Researcher: The target is the 16S rRNA (guanine(966)-N(2))-methyltransferase RsmD from Chloroflexota.

Target sequence: MRVVGGIARGRKLAPPAIGGARPTSALVRGAIFNVLGFENVEGRRIIDLYAGVGSLGVEGISRGAHWVDFVEKDPKQCAVIRANLKSTGLAGRSRVYCMTAERALEVLEGPYNLVLMDPPYKMKDLSSVLTVIGETKMLEADGMVVVGHSKHSDLSDTYGSLLRFDSRRYGDSMVEFYQGTKIV

Starting nanobody, numbered sequentially rather than by an antibody scheme: EVQLVESGGGLVQAGDSLRLSCTASGRTSSIYFVAWFRQAPGKEREFVSVINLRVGRTDYADSVRGRFSISADSAKNTVYLQMNSLKPEDTAVYYCAVSRYYRAVVLGDRGPKVHWGQGTQVTVSS

Backbone model:
């Protein structure tokens, strides 16, 4: 698979180190960043919370993000993320945290302009993660959250201060777009 | 560039209804939220109502909840504000505003995140 846009467009990304892992497709990555638009990526601070091979976060840096924190719990996958950052020349705008998303939400203070999430489709606690993001200072004012999930599960319109503003279907996958609504 | 045209204002008596329209043209693909604001003489511009064009969610200021209704006709690129049971204190210039950003539009941001219409006068006589 390859970087879709930005300064690293066309560069190869290494496959997952673990069997059964499903990285976000190039089609879906392109569509996500088209919905977000230049203003929500250029110069922004991003977290890739279930990073896998890092394809979403790498796409963000390639498209002009100032900084991406990658969170991935599997050490072999963290090694893949680091390899992809090296091979694309984007490591200087990133940091890889080899830990769970739940732990990252406890120790990383943010705030982020953009939270990217494409967790495993079997994950049962996605609503609780979204609620934490919506109830804490993790997200900047007007910040956005992008959530990939299976078409066979539903997410709510709101989680704390997060408000869903768009929903797109790509085959068996759904992508939800939330933004922060805190008024202060 | 986005252009907004409000219409439907006028002079009515207390208890009457009016429907305002806000029609968008130009680069409308990034418009997710449409809000109405109003400004009475000598007062600050205040939030009235908002709609999300993609998912249909609406919200209202407490002073108009139950009397005003916001809706959209996507085929016409038009958002409506149905104003029922009008009171003299509803007298104001009504503005539509559009944005990709919920917080910016409901706060009435005057920067580049929000595009404003020219306004339409509503006058409610006692």
């Amino acid at each position: 698979m390859r970087v879709v846009g930005g300064i690293a467009r066309g560069r190869k990304l290494a496959p997952p180190a673990i069997g059964g892992a499903r990285p976000t497709s190039a089609l879906v990555r392109g569509a996500i960043f088209n919905v977000l638009g230049f203003e929500n990526v250029e110069g922004r601070r991003i977290i890739d919370l279930y990073a896998g091979v890092g394809s979403l976060g790498v796409e963000g840096i390639s498209r002009g993000a100032h900084w991406v924190d990658f969170v991935e719990k599997d050490p072999k996958q963290c090694a893949v993320i680091r390899a992809n950052l090296k091979s694309t020349g984007l490591a200087g705008r990133s940091r890889v945290y080899c830990m769970t998303a739940e732990r990252a939400l406890e120790v990383l203070e943010g705030p982020y302009n953009l939270v990217l999430m494409d967790p495993p489709y079997k994950m049962k606690d996605l609503s609780s993660v979204l609620t934490v993001i919506g109830e804490t200072k993790m997200l900047e004012a007007d910040g956005m959250v992008v959530v990939g999930h299976s078409k066979h599960s539903d997410l709510s319109d709101t989680y704390g201060s997060l408000l869903r503003f768009d929903s797109r279907r790509y085959g068996d996958s759904m992508v939800e777009f939330y933004q922060g609504t805190k008024i202060v | 560039e986005v252009q907004l045209v409000e219409s439907g204002g006028g002079l009515v008596q207390a208890g009457d209804s009016l429907r305002l329209s806000c029609t968008a043209s130009g680069r409308t693909s990034s418009i997710y939220f449409v809000a109405w604001f109003r400004q009475a003489p000598g007062k600050e511009r205040e939030f009235v109502s908002v709609i999300n064009l993609r998912v249909g969610r609406t919200d209202y200021a407490d002073s108009v909840r139950g009397r005003f209704s916001i809706s959209a006709d996507s085929a016409k690129n038009t958002v409506y504000l149905q104003m029922n049971s009008l009171k003299p204190e509803d007298t104001a210039v009504y503005y539509c505003a559009v944005s990709r950003y919920y917080r910016a539009v409901v706060l009435g941001d005057r920067g580049p995140k929000v595009h404003w219409g020219q306004g339409t006068q509503v006058t409610v006589s006692s």

Modeller: All structures and effects on binding here are computed, with nothing measured in an assay.

Researcher: Is the V55I variant worth synthesizing if I want tighter binding?

Modeller: Likely yes, as it is predicted to bind better. The binder's Val55, in CDR2, only grazes target Arg164 and Phe165, while isoleucine rests against both. Its extra carbon probably closes a small gap. This variant becomes the parent, the design on which the next swap is made.

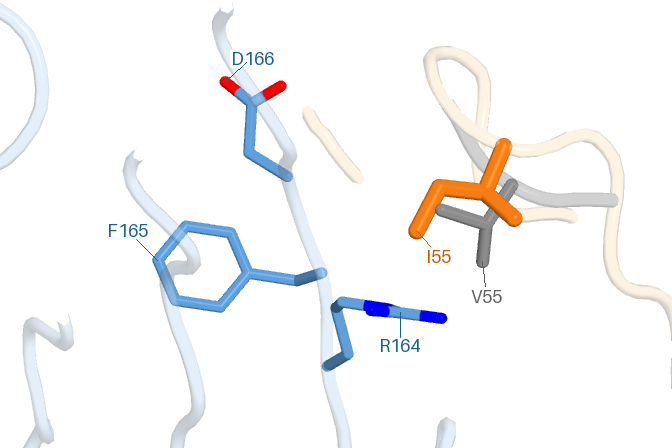
V55I, with the old side chain in gray, the new one in orange, and target Arg164, Phe165 and Asp166 in blue. The close-ups each come from a single predicted structure, whose polar contacts are dashed; the description keeps to bonds found in a majority of the models.

Researcher: Is the Y102E version a better binder than the parent?

Modeller: No, it is predicted to be far poorer. In CDR3, Tyr102 lies against target Leu163 and Thr181. Glutamate keeps the backbone hydrogen bond to target Gln179 but trades that packing for contact with Lys182. The binder's Arg103 also loses its hold on target Ala141 and Lys182. A charged side chain seems a poor substitute for a ring on this partly nonpolar patch, so Tyr102 stays.

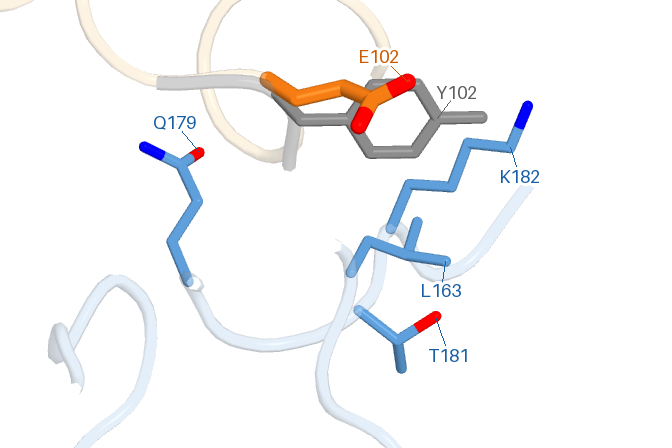
Y102E beside target Leu163, Gln179, Thr181 and Lys182.

Researcher: Is binding gained or reduced with Y101N?

Modeller: Sharply reduced, in the prediction. Tyr101 in CDR3 hydrogen-bonds to target Asn40 and packs against Asn40, Asp142 and Met144. The asparagine variant cannot be placed reliably, so its contacts are unknown, though the side chain may be too small to span those partners. The parent is kept.

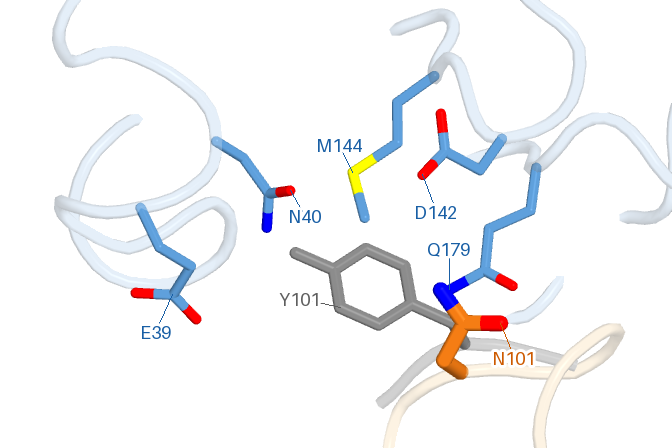
Y101N with target Asn40, Asp142 and Met144.

Researcher: Is the R54W variant a stronger binder than the parent?

Modeller: No, it is expected to be much weaker. Arg54 in CDR2 leans on target Asp166 and forms a salt bridge with it, although the target's positive Arg168 is close by. With tryptophan there is no trustworthy bound structure to explain the loss. The bulky ring may simply not fit, and the swap is dropped.

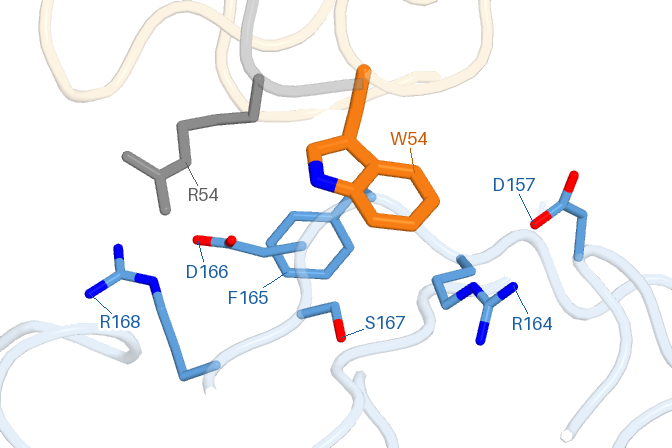
R54W near target Phe165, Asp166 and Arg168.

Researcher: If Y101R were made, would you call the result stronger or weaker?

Modeller: Weaker, as modelled. Like tyrosine, arginine hydrogen-bonds to target Asn40 and touches Met144, but it bonds to the backbone of Asp142 instead of packing against that residue. It also brings a positive charge near target Arg44. Repulsion, loss of the ring or both could be responsible. Tyr101 remains.

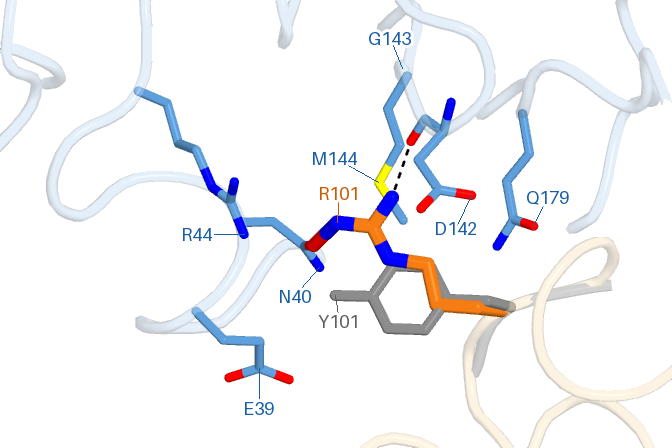
Y101R among target Asn40, Arg44, Asp142 and Met144.

Researcher: Would R100Y be worth making for tighter binding?

Modeller: Probably, since predicted binding improves. Arg100 in CDR3 hydrogen-bonds to the backbone of target Val35 and Leu36, touches Met144 and forms a salt bridge with Glu39, while its own backbone bonds to target Gln179. Tyrosine keeps the Val35, Met144 and Gln179 contacts and adds packing against target Phe165. That aromatic contact appears to outweigh losing the salt bridge and the contact between binder Tyr101 and target Met144. R100Y joins the parent.

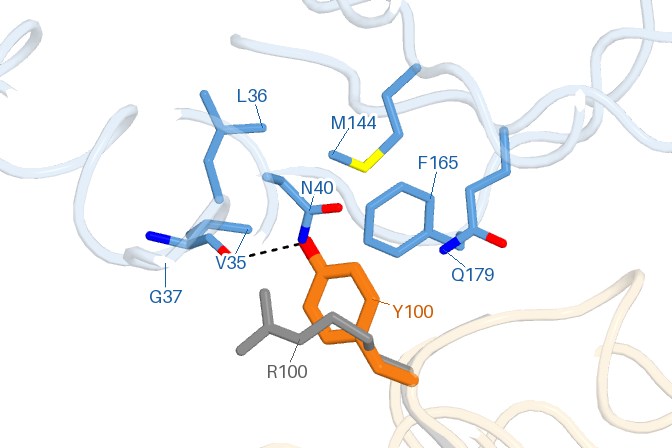
R100Y with target Val35, Leu36, Met144, Phe165 and Gln179.

Researcher: Does K113R make a better binder than the parent?

Modeller: No, they are predicted to be on par. Lys113 in CDR3 forms a salt bridge with target Asp142. Arginine keeps it and adds another to target Glu39, which the binder's Tyr101 now contacts too. However, it also approaches target Arg44, whose like charge may cancel the benefit. The parent keeps lysine.

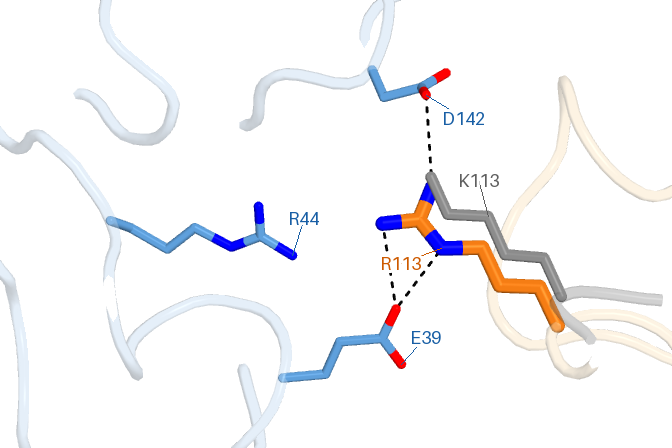
K113R beside target Glu39, Arg44 and Asp142.

Researcher: Does R54G gain binding or lose it?

Modeller: Neither; computed binding is about unchanged. Glycine gives up the salt bridge to target Asp166 and only brushes Phe165. Nearby contacts shift, with binder Phe33 gaining target Leu163 and Gln179 while binder Ile55 leaves target Phe165. Arginine seems dispensable here, which suggests that tryptophan's problem is bulk. The swap is not carried forward.

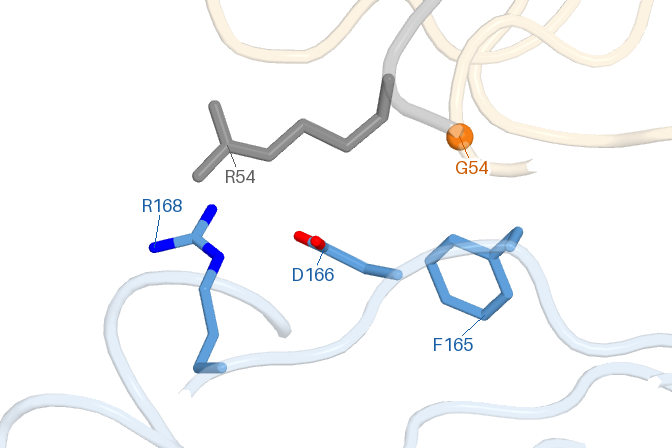
R54G near target Phe165, Asp166 and Arg168.

Researcher: Is the N52V variant stronger than the parent?

Modeller: Yes, it is modelled as stronger. Asn52 in CDR2 hydrogen-bonds to the backbone of target Phe165, whereas valine packs against that residue. Binder Phe33 gains contact with target Gln179, and binder Ile55 with target Arg164 and Asp166, though binder Arg57 slips off target Leu163. A small nonpolar side chain probably lets this region sit more snugly on the strand. N52V is kept.

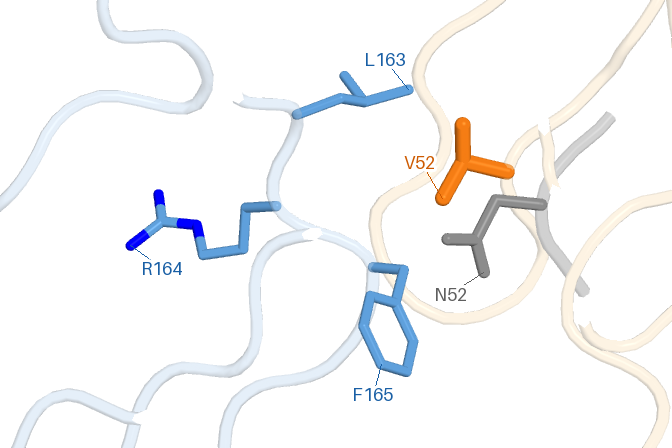
N52V alongside target Leu163, Arg164 and Phe165.

Researcher: Would you call the binder stronger or weaker with Y32L?

Modeller: Much weaker, by prediction. Tyr32 in CDR1 rests on target Phe165 and Asp166 and hydrogen-bonds to the aspartate. Leucine, shorter and without a hydroxyl, retains only Phe165. Binder Tyr100 gains a hydrogen bond to target Asn40 but leaves Phe165, and binder Tyr101 stops packing against Asn40. The cost therefore seems to spread into CDR3, and Tyr32 stays.

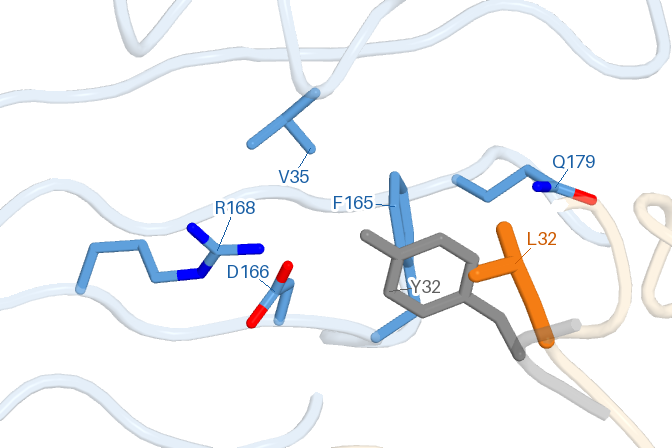
Y32L with target Val35, Phe165 and Asp166.

Researcher: Is Y100F worth synthesizing for a tighter binder?

Modeller: Probably not; predicted binding looks unchanged. Phenylalanine replaces tyrosine's hydrogen bonds to the backbone of target Val35 and Leu36 with packing, and keeps the contacts with Met144, Phe165 and Gln179. This suggests that the ring matters more than the hydroxyl. The parent retains Tyr100.

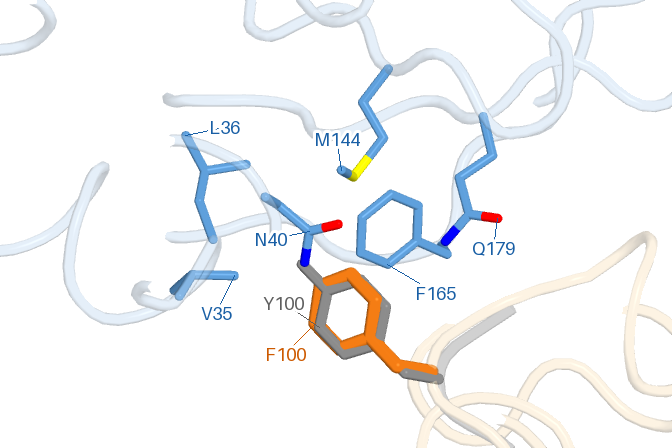
Y100F among target Val35, Leu36, Met144 and Phe165.

Researcher: Is the Y101T version better than the parent?

Modeller: No, it is expected to bind more poorly. Threonine touches target Asp142 but loses tyrosine's contacts with Asn40 and Met144. The binder's Tyr32 also moves from target Asp166 to the Val35 backbone, where binder Tyr100 loses a hydrogen bond. New polar links, from binder Ser30 to target Glu39 and binder Arg57 to target Asp157, apparently do not compensate. The swap is set aside.

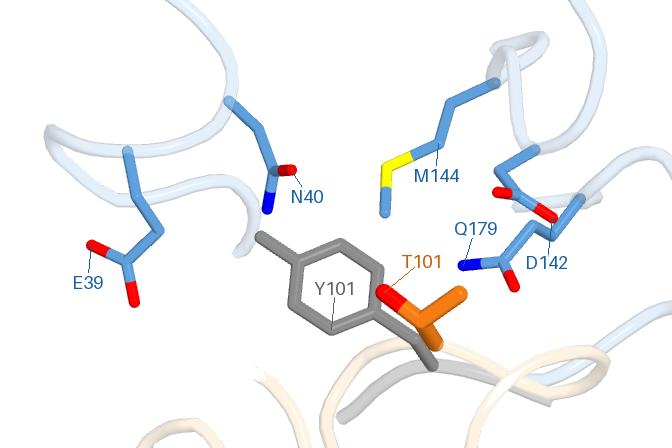
Y101T near target Asn40, Asp142 and Met144.

Researcher: With F33R, is binding gained or reduced?

Modeller: Greatly reduced, according to the prediction. Phe33 in CDR1 sits against target Phe165 and Gln179. No dependable arrangement emerges for the arginine variant, so I can only infer that a long, charged side chain suits this spot badly. Phe33 is retained.

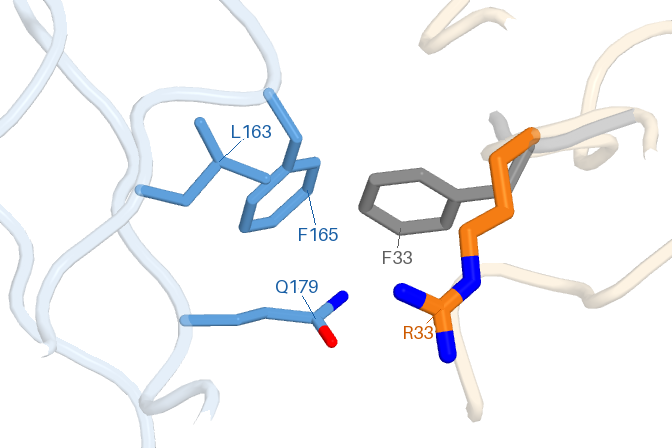
F33R laid onto the parent's pose, with target Leu163, Phe165 and Gln179.

Researcher: Does R57T give a stronger binder than the parent?

Modeller: Yes, the computed binding is stronger. Arg57 in CDR2 only skims target Asp157, Thr158 and Leu163, and threonine makes similarly faint contact with Asp157 and Leu163. The binder's Arg54 even loses its salt bridge to target Asp166, so the contacts do not explain the gain. R57T enters the parent.

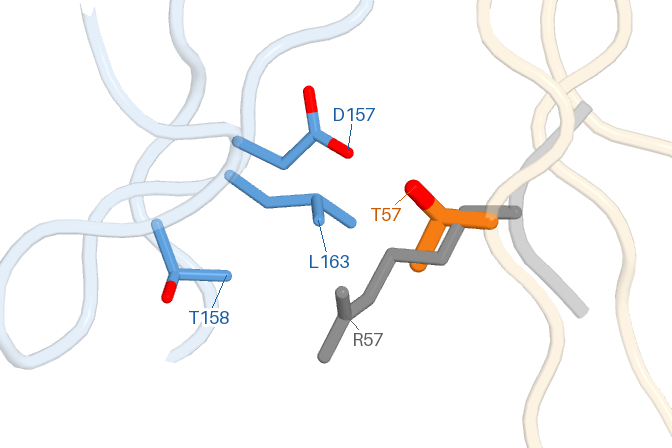
R57T beside target Asp157, Thr158 and Leu163.

Researcher: If Y32L were made on this parent, would it be stronger or weaker?

Modeller: It is again predicted to be weaker, though less severely. Leucine holds target Phe165 but loses Asp166, while binder Tyr100 and Tyr101 lose their packing against target Phe165 and Asn40, respectively. Binder Arg54 regains its salt bridge and Tyr101 picks up target Asp142, which may soften the loss. Tyr32 remains.

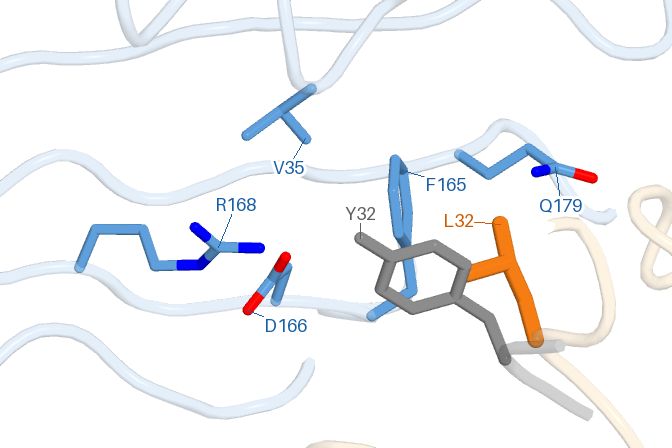
Y32L near target Phe165, Asp166 and Arg168.

Researcher: For tighter binding, is Y101V worth making?

Modeller: No, it is expected to bind worse. Like threonine, valine contacts target Asp142 in place of Asn40 and Met144, and binder Tyr32 leaves target Asp166. Since polar and nonpolar side chains of similar shape behave alike, the missing feature is probably tyrosine's long, hydroxyl-tipped ring. The parent stands.

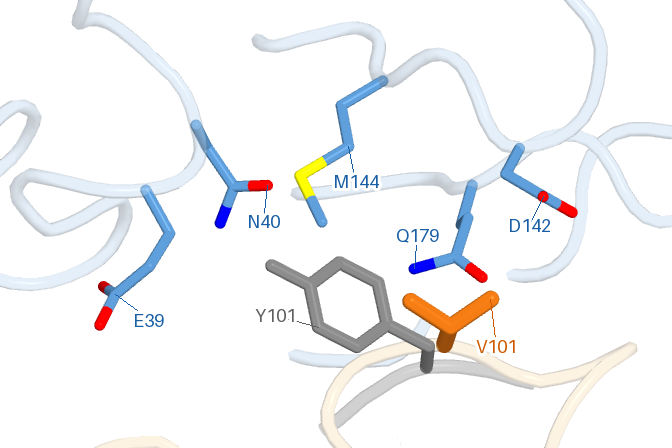
Y101V with target Asn40, Asp142 and Met144.

Researcher: Is the F33W version a better binder than the parent?

Modeller: No, it is predicted to be far poorer. Phenylalanine rests against target Phe165 and Gln179, but tryptophan finds no lasting contact, and the nanobody docks differently. Being aromatic is apparently not enough, and the site may have no room for a larger side chain. The parent keeps Phe33.

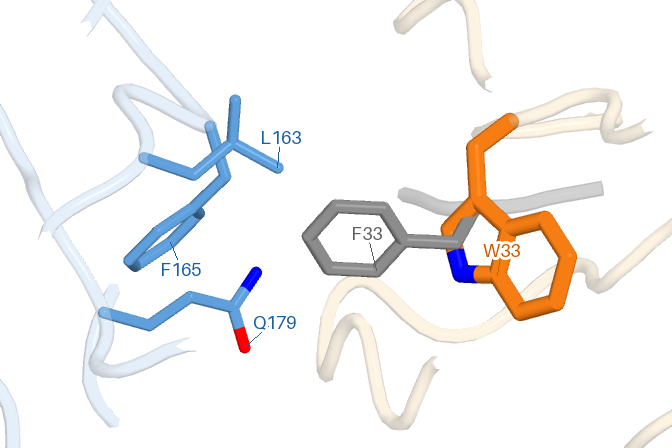
F33W near target Leu163, Phe165 and Gln179.

Researcher: Is binding gained or reduced with Y102G?

Modeller: Greatly reduced, as modelled. The backbone hydrogen bond to target Gln179 survives, but packing against Leu163 and Thr181 disappears. As with glutamate, binder Arg103 loses target Ala141 and Lys182, and here binder Val52 also leaves target Leu163. The ring likely both covers the target and steadies the loop, so Tyr102 stays.

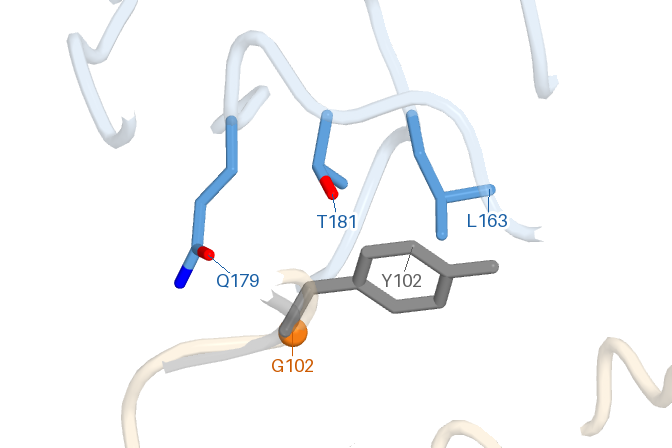
Y102G beside target Leu163, Gln179 and Thr181.

Researcher: Which design is best overall?

Modeller: The one carrying N52V, V55I, R57T and R100Y. It is predicted to bind far better than the starting nanobody, and its interface is modelled with confidence.

Final sequence: EVQLVESGGGLVQAGDSLRLSCTASGRTSSIYFVAWFRQAPGKEREFVSVIVLRIGTTDYADSVRGRFSISADSAKNTVYLQMNSLKPEDTAVYYCAVSYYYRAVVLGDRGPKVHWGQGTQVTVSS

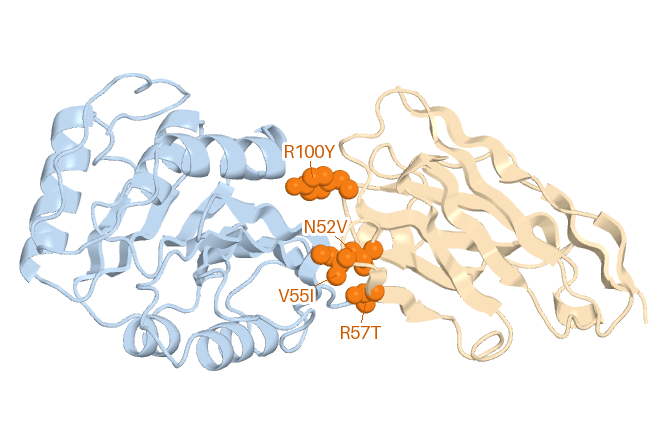
The final complex, with the target in pale blue, the binder in pale orange, and the N52V, V55I, R57T and R100Y side chains as orange spheres.

Researcher: What does this target want from a binder?

Modeller: The predictions favor aromatic and compact nonpolar side chains gathered on the target's strands, especially around Phe165. In CDR1, they favor tyrosine at 32 to reach target Asp166, and phenylalanine at 33. In CDR3, they favor tyrosine or phenylalanine at 100, tyrosine at 101 against target Asn40 and Met144, and tyrosine at 102 over target Leu163 and Thr181. In CDR2, valine at 52 and isoleucine at 55 add close packing, while threonine at 57 is preferred for no clear reason.

They disfavor trading the rings at binder positions 32, 33, 101 and 102 for the smaller or charged side chains tried there, and putting tryptophan at 33 or 54. Salt bridges seem to matter less than fit, since neither adding one with K113R nor removing one with R54G appreciably changes predicted binding.